# A helical minibinder against ubiquitin-related modifier 1

The target is ubiquitin-related modifier 1 from Dekkera bruxellensis: MAGGINVDVEFLGGLDSIFGGLTKAKCIVTRKDNNVPTMRDLLAYIVQNILVDREKDLCVFMQEENVRPGILVLINDTDWELEGELNYKLNNDDLISFTSTLHGG

The starting binder has 88 residues: LARLLLLVHRLFARRYLGRAYELYRNGRLREPVRRVQRFVVEYVREHGAEYEALGGYSDDEIARRIIERVMADPELQRLMREVARAMQ

A model of the two together, with the target as the first chain:
């Protein structure tokens, strides 16, 4: 069944400022080839569907096809390095958190 | 909260998980290390605001206090022993 995987995304540490003020978003992620969507697919979804000003703010969130260095990515409160990073296959109801220090502190 | 989450994660992972964190990718360390990390992250989510309310301390000082408190927790100590056992 070619269905989307539903994940919840959080934007913390000021990242919400480039996503229209959304601190939380529900994402339904699909792939055209019917394989299970991965974290790489989620990042593309976020850039294409949630990022407000791609020309200005893409570099705040992304470096090439990965997240910008310094952003902490948690999958269900576990560092995504422990889960496979870009290759993590999404599961329904996953909580994906992106945390940055854009505001400094 | 977000700065504490980043600081505590960095300090804990580098200092207290060290080689286990580096080696987890081959599978058998993955679950023990994951449990430790989740405990620490959940603690920061639940209690971080309490520490920020203390005032008069830098974020680094607060992160160290959180780590000291977490390292004294018997459940984390049990989980850390599971990591140590998995490294044998």
């Amino acid at each position: 069944m070619a269905g989307g995987i539903n994940v919840d995304v959080e934007f913390l540490g000021g990242l919400d400022s480039i996503f229209g003020g959304l601190t939380k978003a529900k994402c339904i992620v699909t792939r055209k080839d019917n394989n299970v969507p991965t974290m790489r697919d989620l990042l593309a979804y976020i850039v294409q569907n949630i990022l407000v000003d791609r020309e200005k703010d893409l570099c705040v969130f992304m470096q090439e096809e990965n997240v910008r260095p310094g952003i902490l990515v948690l999958i269900n409160d576990t560092d995504w390095e422990l889960e496979g990073e870009l290759n993590y296959k999404l599961n329904n109801d996953d909580l994906i958190s992106f945390t940055s220090t854009l505001h400094g502190g | 909260l977000a700065r504490l989450l980043l600081l505590v994660h960095r300090l804990f992972a580098r200092r207290y998980l060290g080689r286990a964190y580096e080696l987890y990718r081959n599978g058998r360390l993955r679950e023990p290390v994951r449990r430790v990390q989740r405990f620490v992250v959940e603690y920061v989510r639940e209690h971080g605001a309490e520490y920020e309310a203390l005032g008069g301390y830098s974020d680094d000082e607060i992160a160290r206090r959180i780590i000291e408190r977490v390292m004294a927790d018997p459940e984390l100590q049990r989980l850390m022993r599971e990591v140590a056992r998995a490294m044998q």

The site runs from a strand surface bearing target L72 and T99, across a loop with target D77, T78 and D79, to a helical stretch with target E81, L82 and E83. Exposed leucines thus sit beside a run of acidic side chains. The binder's helix 1 lies over the strands and reaches target L82, while helix 2 follows the acidic loop.

All structures here are computed, and each mutation's effect is inferred from a prediction of the interface, with nothing measured. Mutations are always in the binder, and each candidate is built on, and compared with, the best design so far, the current lead.

## The strand surface and the acidic loop

The first candidate, L6I/A13M/R34K/E42R, is predicted to be helpful and becomes the current lead. In helix 2, E42 holds a negative charge near target D77, whereas R42 rests against that aspartate. K34 keeps the salt bridge to target E83 and adds contact with target L82. In helix 1, I6 covers the same target residues as leucine, L72 and T99 to T101, and M13 has no stable partner. Relief of charge repulsion is a plausible explanation, though the four mutations cannot be separated.

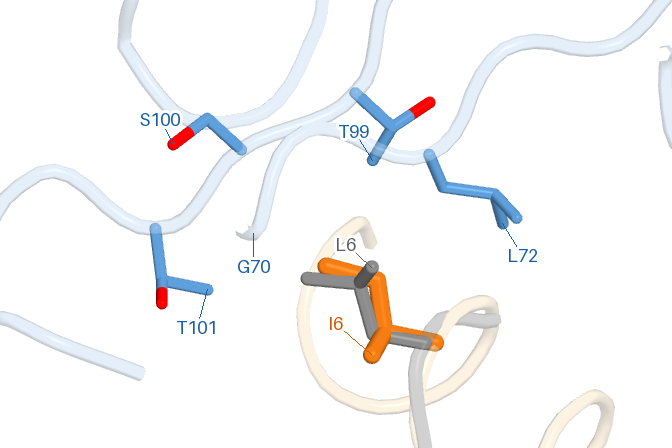
L6I, with the old side chain in gray, the new one in orange, and target residues including L72, T99 and T101 in blue. Here and below, any dashes link polar atoms that lie close in one sampled model; the description keeps to bonds found in a majority of the models.

H9E/V36A/A84E is also predicted to be helpful, and all three mutations carry forward. Only position 9 touches the target. E9 still lies against target L72 and D79, but trades histidine's hydrogen bond to that aspartate for a close like charge, which hardly explains a gain. The benefit may lie nearby: L5 now meets target L72, M13 meets target L82, and R10 bonds to the backbone of target G70, although R30 and R38 lose backbone hydrogen bonds.

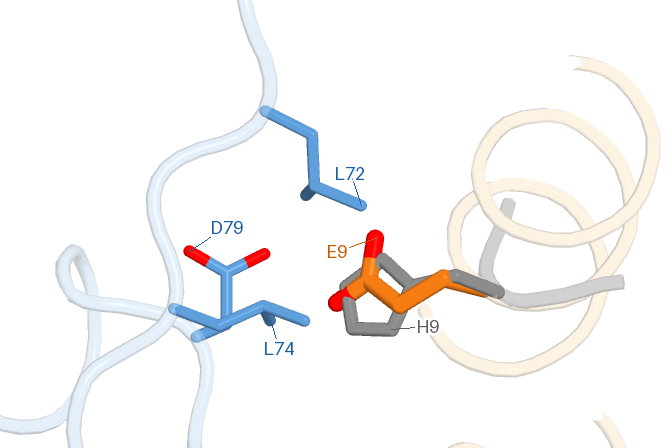
H9E beside target L72, L74 and D79.

## The margins of the interface

R35A alone is predicted to be very harmful. R35, in helix 2, has no consistent contact with the target, yet without it the binder cannot be placed reliably. The contacts do not explain this.

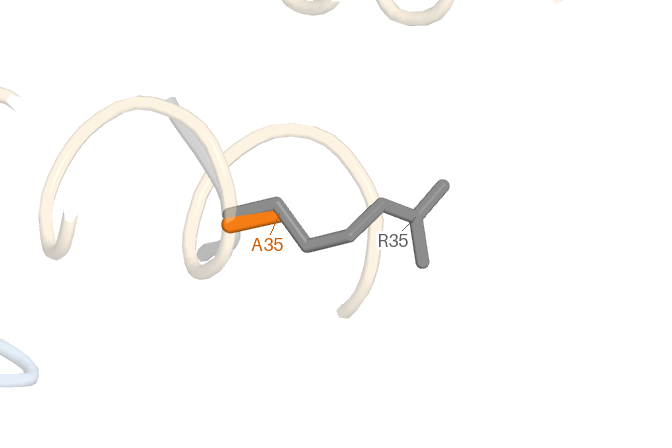
R35A overlaid on the earlier pose, with no target residue near enough to draw.

For A2R, the prediction is again severe harm. The alanine, at the start of helix 1, only grazes target L12, G13, T99 and S100, and the variant has no dependable binding mode. There may be too little room here for a long, charged side chain.

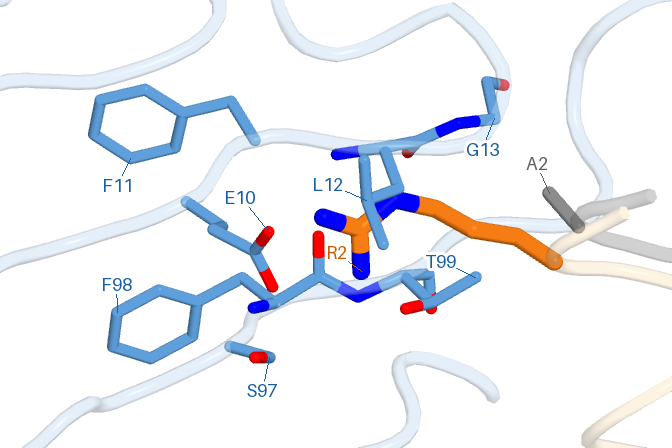
A2R overlaid on the earlier pose, near target L12, G13 and T99.

## Around target L72 and D79

I6R/M13G/Y24F/M87L is predicted to be strongly harmful. R6 gains a hydrogen bond to the backbone of target G70 but brings a charge onto target L72. G13 gives up the packing against target L82, F24 lacks the hydroxyl that bonds to the backbone of target E81, and position 87 stays out of contact. L5, E9 and R10 also lose contacts. Poorer packing and a helix loosened by glycine could both contribute.

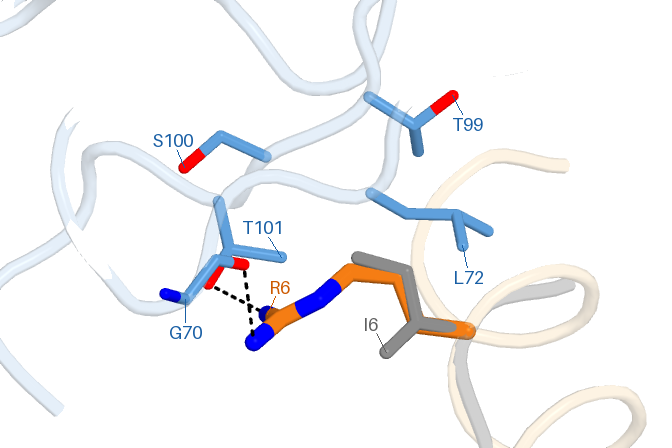
I6R among target G70, L72 and T99.

The single mutation L5Q is predicted to do great harm. L5 lies against target L72, and with glutamine there the complex has no convincing arrangement. This suggests that the meeting of the two leucines matters and that a polar amide is a poor replacement.

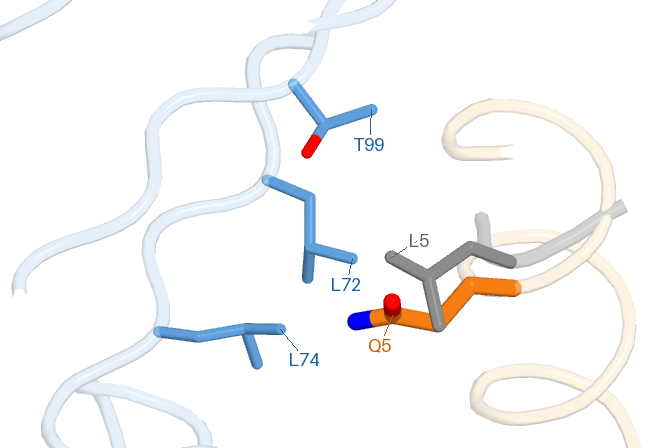
L5Q overlaid on the earlier pose, with target L72, L74 and T99.

E9K/K34I/R42Q comes out as very harmful in the prediction. K9 forms a salt bridge with target D79, but I34 and Q42 give up those with target E83 and D77. The contacts of L5, R10 and M13 that arrived with E9 also vanish. New interactions, including a bridge from R30 to target E83, apparently do not compensate.

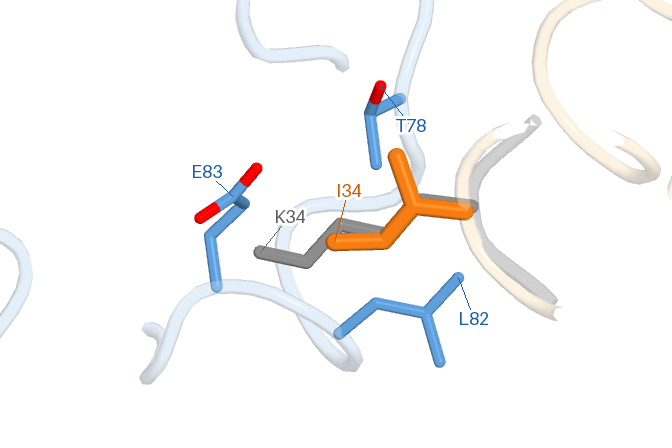
K34I beside target T78, L82 and E83.

R3H/I6V/Y21H, all in helix 1, is predicted to be harmful. H3 stays on target T101 but no longer reaches target H103 and G105. The smaller V6 still touches target L72 and T99, while H21 keeps a hydrogen bond to target E81 and leaves target L82. L5 shifts from target L72 to L74, so thinner cover over target L72 and L82 is one possible cause.

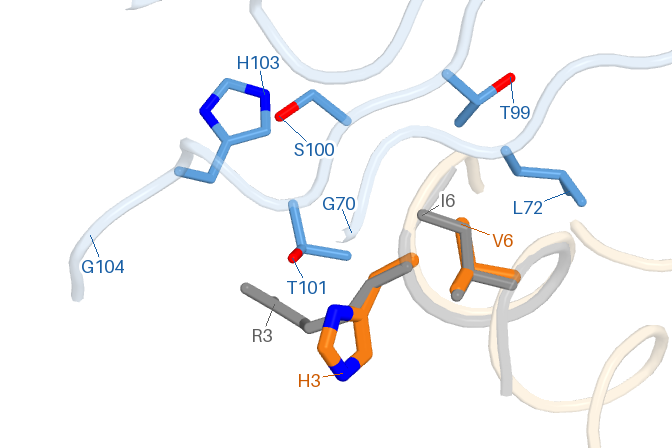
I6V and R3H with target L72, T99, T101 and H103.

Harm is likewise predicted for R3E/L5F/E9D. E3 retains only the contact with target T101, and F5 lies against target L12 instead of L72. D9 keeps glutamate's partners and its like-charge contact on a shorter side chain, while R10 and Q37 each lose a backbone hydrogen bond. Leaving target L72 may be costly, as L5Q suggests, but F5 is not tested alone.

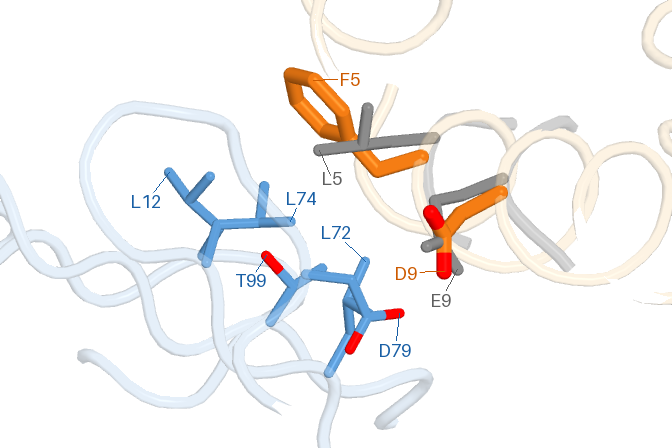
E9D and L5F with target L12, L72 and D79.

I6T/E9D/Q37R is predicted to be severely harmful. No reliable complex emerges, so only the contacts at risk can be described. In the current lead, Q37 of helix 2 bonds to the backbone of target D77 and D79 and nestles against target T78 and L82. Arginine may not reproduce that amide's geometry, and threonine puts a hydroxyl where I6 offers hydrocarbon to the strands.

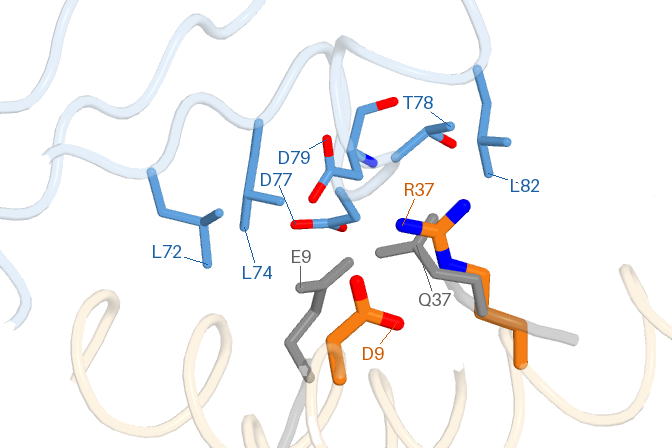
Q37R and E9D with target L72, D77, T78, D79 and L82.

## Target L82 and its neighbors

Y21L is predicted to be helpful and joins the current lead. The tyrosine, late in helix 1, hydrogen-bonds to target E81 and leans on target L82, whereas leucine merely brushes the latter. The gain belongs to this mutation, but the reduced contact does not account for it. Leucine's preference for helices, or its smaller bulk, might let neighboring residues settle better.

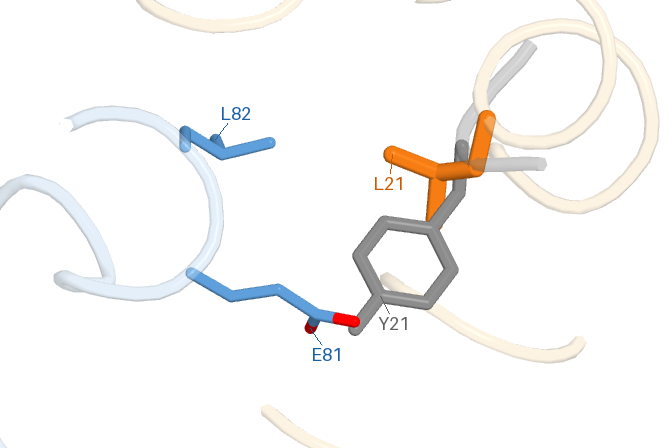
Y21L next to target E81 and L82.

On this new lead, I6L/E9K/V33A is predicted to be highly harmful. L6 only skims the strand surface that isoleucine covers, and A33 hardly reaches target L82. L5 leaves target L72, and M13 leaves target D79 and L82. K9 again pairs with target D79, and again the salt bridge seems unable to make up for lost packing.

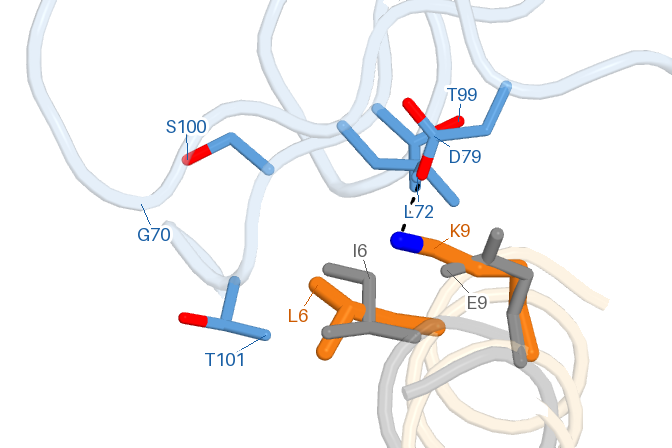
I6L and E9K with target L72, D79 and T99.

E9Q/K34E/Q37I brings a large predicted harm. The binder has no trustworthy placement, leaving only chemical inference. E34 puts a negative charge where lysine pairs with target E83, and the I37 side chain cannot hydrogen-bond to the loop backbone. Q9 removes the like charge near target D79, but its own effect is hidden among the others.

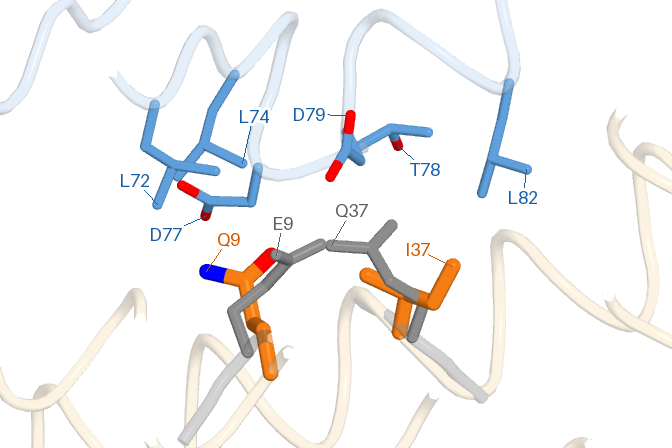
E9Q and Q37I overlaid on the earlier pose, with target L72, D77, D79 and L82.

## Around target T101 and D77

A2N/R3P/K34R is predicted to be harmful. N2 remains marginal, and P3 loses arginine's contact with target T101. R34 preserves the salt bridge to target E83 but not lysine's packing against target T78 and L82, so conserving a charge need not conserve a fit. Either loss could contribute.

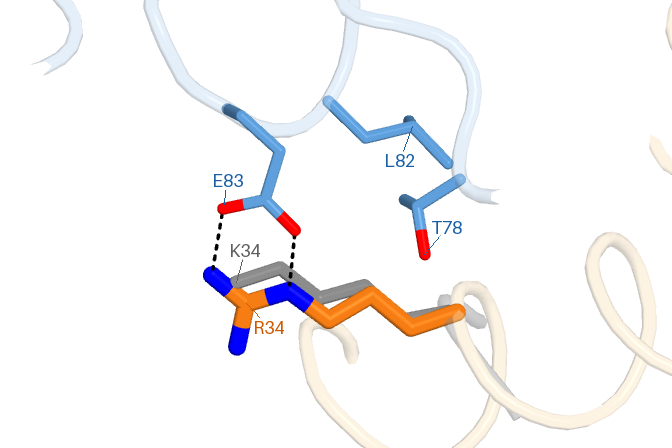
K34R beside target T78, L82 and E83.

Taken alone, R42I is harmful in the prediction. Isoleucine still touches target D77 but cannot form arginine's salt bridge, and nearby R45 loses its hydrogen bond to target S97. This is the most direct evidence that a positive charge suits position 42, and it agrees with the candidates containing E42R and R42Q.

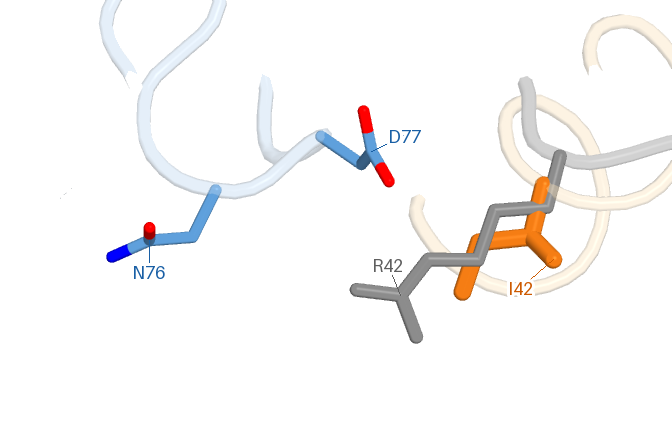
R42I next to target N76 and D77.

R3N/I6F/V33Y/V41F is predicted to be very harmful. The three aromatics keep roughly their predecessors' partners: F6 the strand surface, Y33 target L82, and F41 target L74 and D77. However, N3 loses target T101, L5 loses target L72, and both E9 and M13 stop packing against target D79. The larger rings may hold the helices away from the surface.

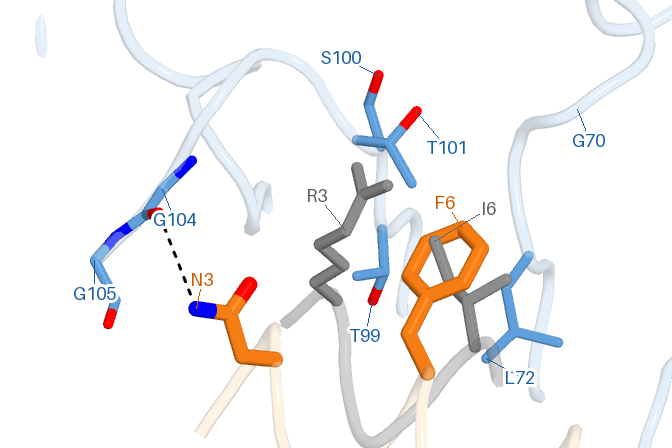
I6F and R3N with target L72, T99, S100 and T101.

The conservative R3K is predicted to be harmless, with no clear gain, so the current lead keeps R3. Lysine maintains the contact with target T101 and reaches target G105, while R14 gains a salt bridge to target E81. Either long, basic side chain appears to serve.

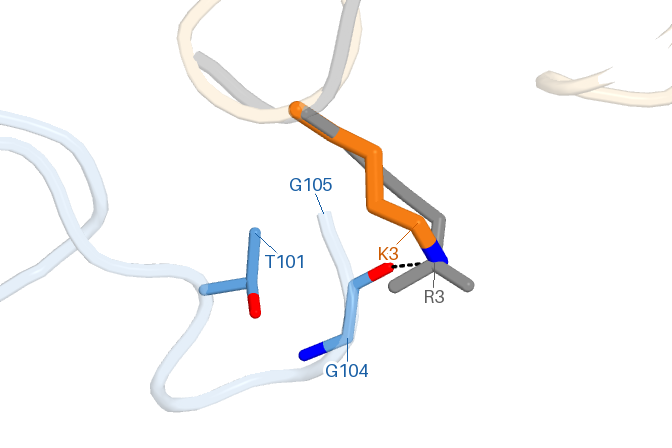
R3K near target T101, G104 and G105.

With I6R/M13S/K34R/E84R, the predicted effect is strongly harmful. R6 hydrogen-bonds to target T101 and the backbone of target G70, but S13 loses target D79 and L82, and R34 also leaves target L82. R84 remains out of contact. L5 and V41 come off target L72 and L74, respectively, suggesting another poor exchange of nonpolar packing for polar bonds.

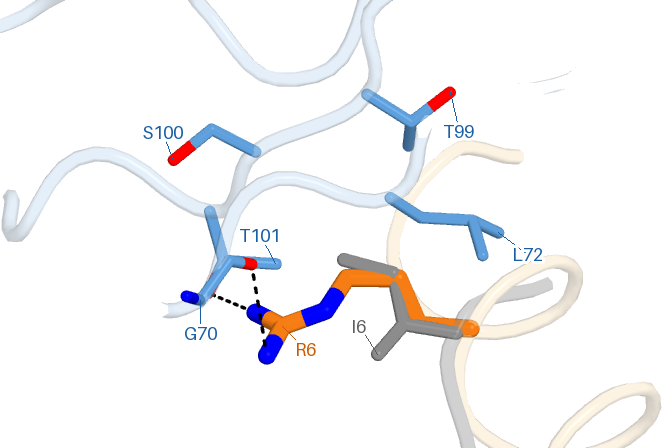
I6R with target G70, L72, T99 and T101.

E9K/K34R/R42F/R45F is predicted to be severely harmful. The phenylalanines remove the salt bridges from R42 to target D77 and from R45 to target E10 and D77, and the binder sits differently. F42 now lies on target L72 and L74, and F45 on target T99, T101 and H103. K9 pairs with target D79 and E81, while R34 moves from target E83 to the backbone of target D77. The two lost arginines may help set the position of helix 2.

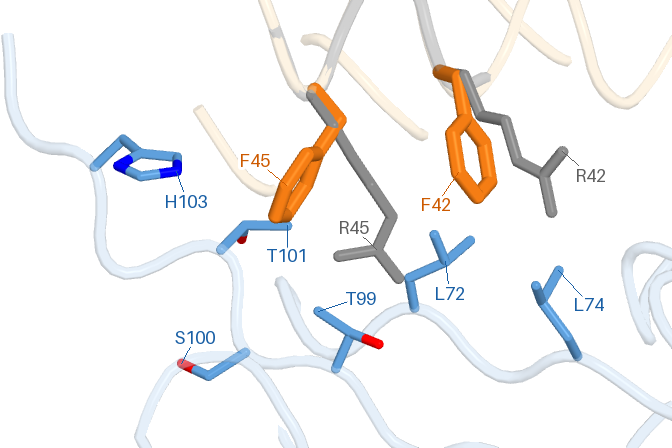
R45F and R42F, with the old binder overlaid on the new pose, near target L72, L74, T99 and H103.

## What this target wants from a binder

The best design carries L6I/H9E/A13M/Y21L/R34K/V36A/E42R/A84E. Its interface is modelled with confidence and is predicted to be far better than that of the starting design.

Its sequence is: LARLLILVERLFMRRYLGRALELYRNGRLREPVKRAQRFVVRYVREHGAEYEALGGYSDDEIARRIIERVMADPELQRLMREVERAMQ

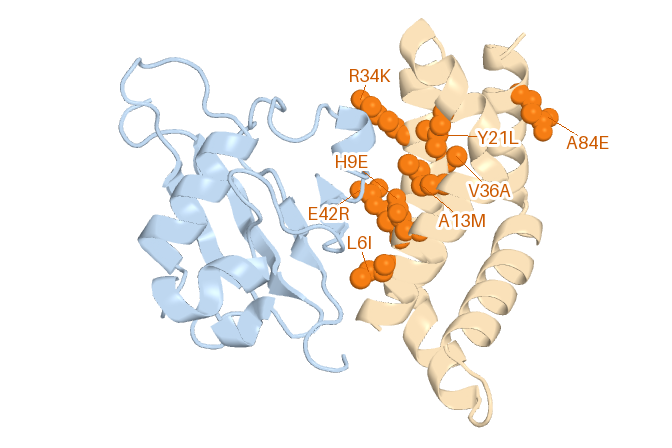
The whole final complex, with the target pale blue, the binder pale orange, and side chains that differ from the start as orange spheres.

The predictions favor medium-sized nonpolar side chains over the target's leucines: L5 and I6 on target L72, M13 and V33 on target L82, and V41 on target L74. Only L5 is tested alone, but candidates that shrink, enlarge or add polarity to these residues consistently fare worse. Position 21 does better with leucine than tyrosine, position 2 with alanine than arginine, and position 3 accepts arginine or lysine.

Along the acidic stretch, the predictions favor a basic helix 2, with K34 at target E83, R42 at target D77, and R45 at target E10 and D77, while the Q37 amide bonds to the loop backbone. They also favor keeping R35, despite its lack of a direct partner.

The predictions argue against removing those charges, and against gaining a polar bond at the cost of packing. The best design keeps E9 beside target D79, while every candidate with K9 makes the expected salt bridge and fares much worse, always alongside other mutations. Matching charges appears useful here as long as the nonpolar contacts stay seated.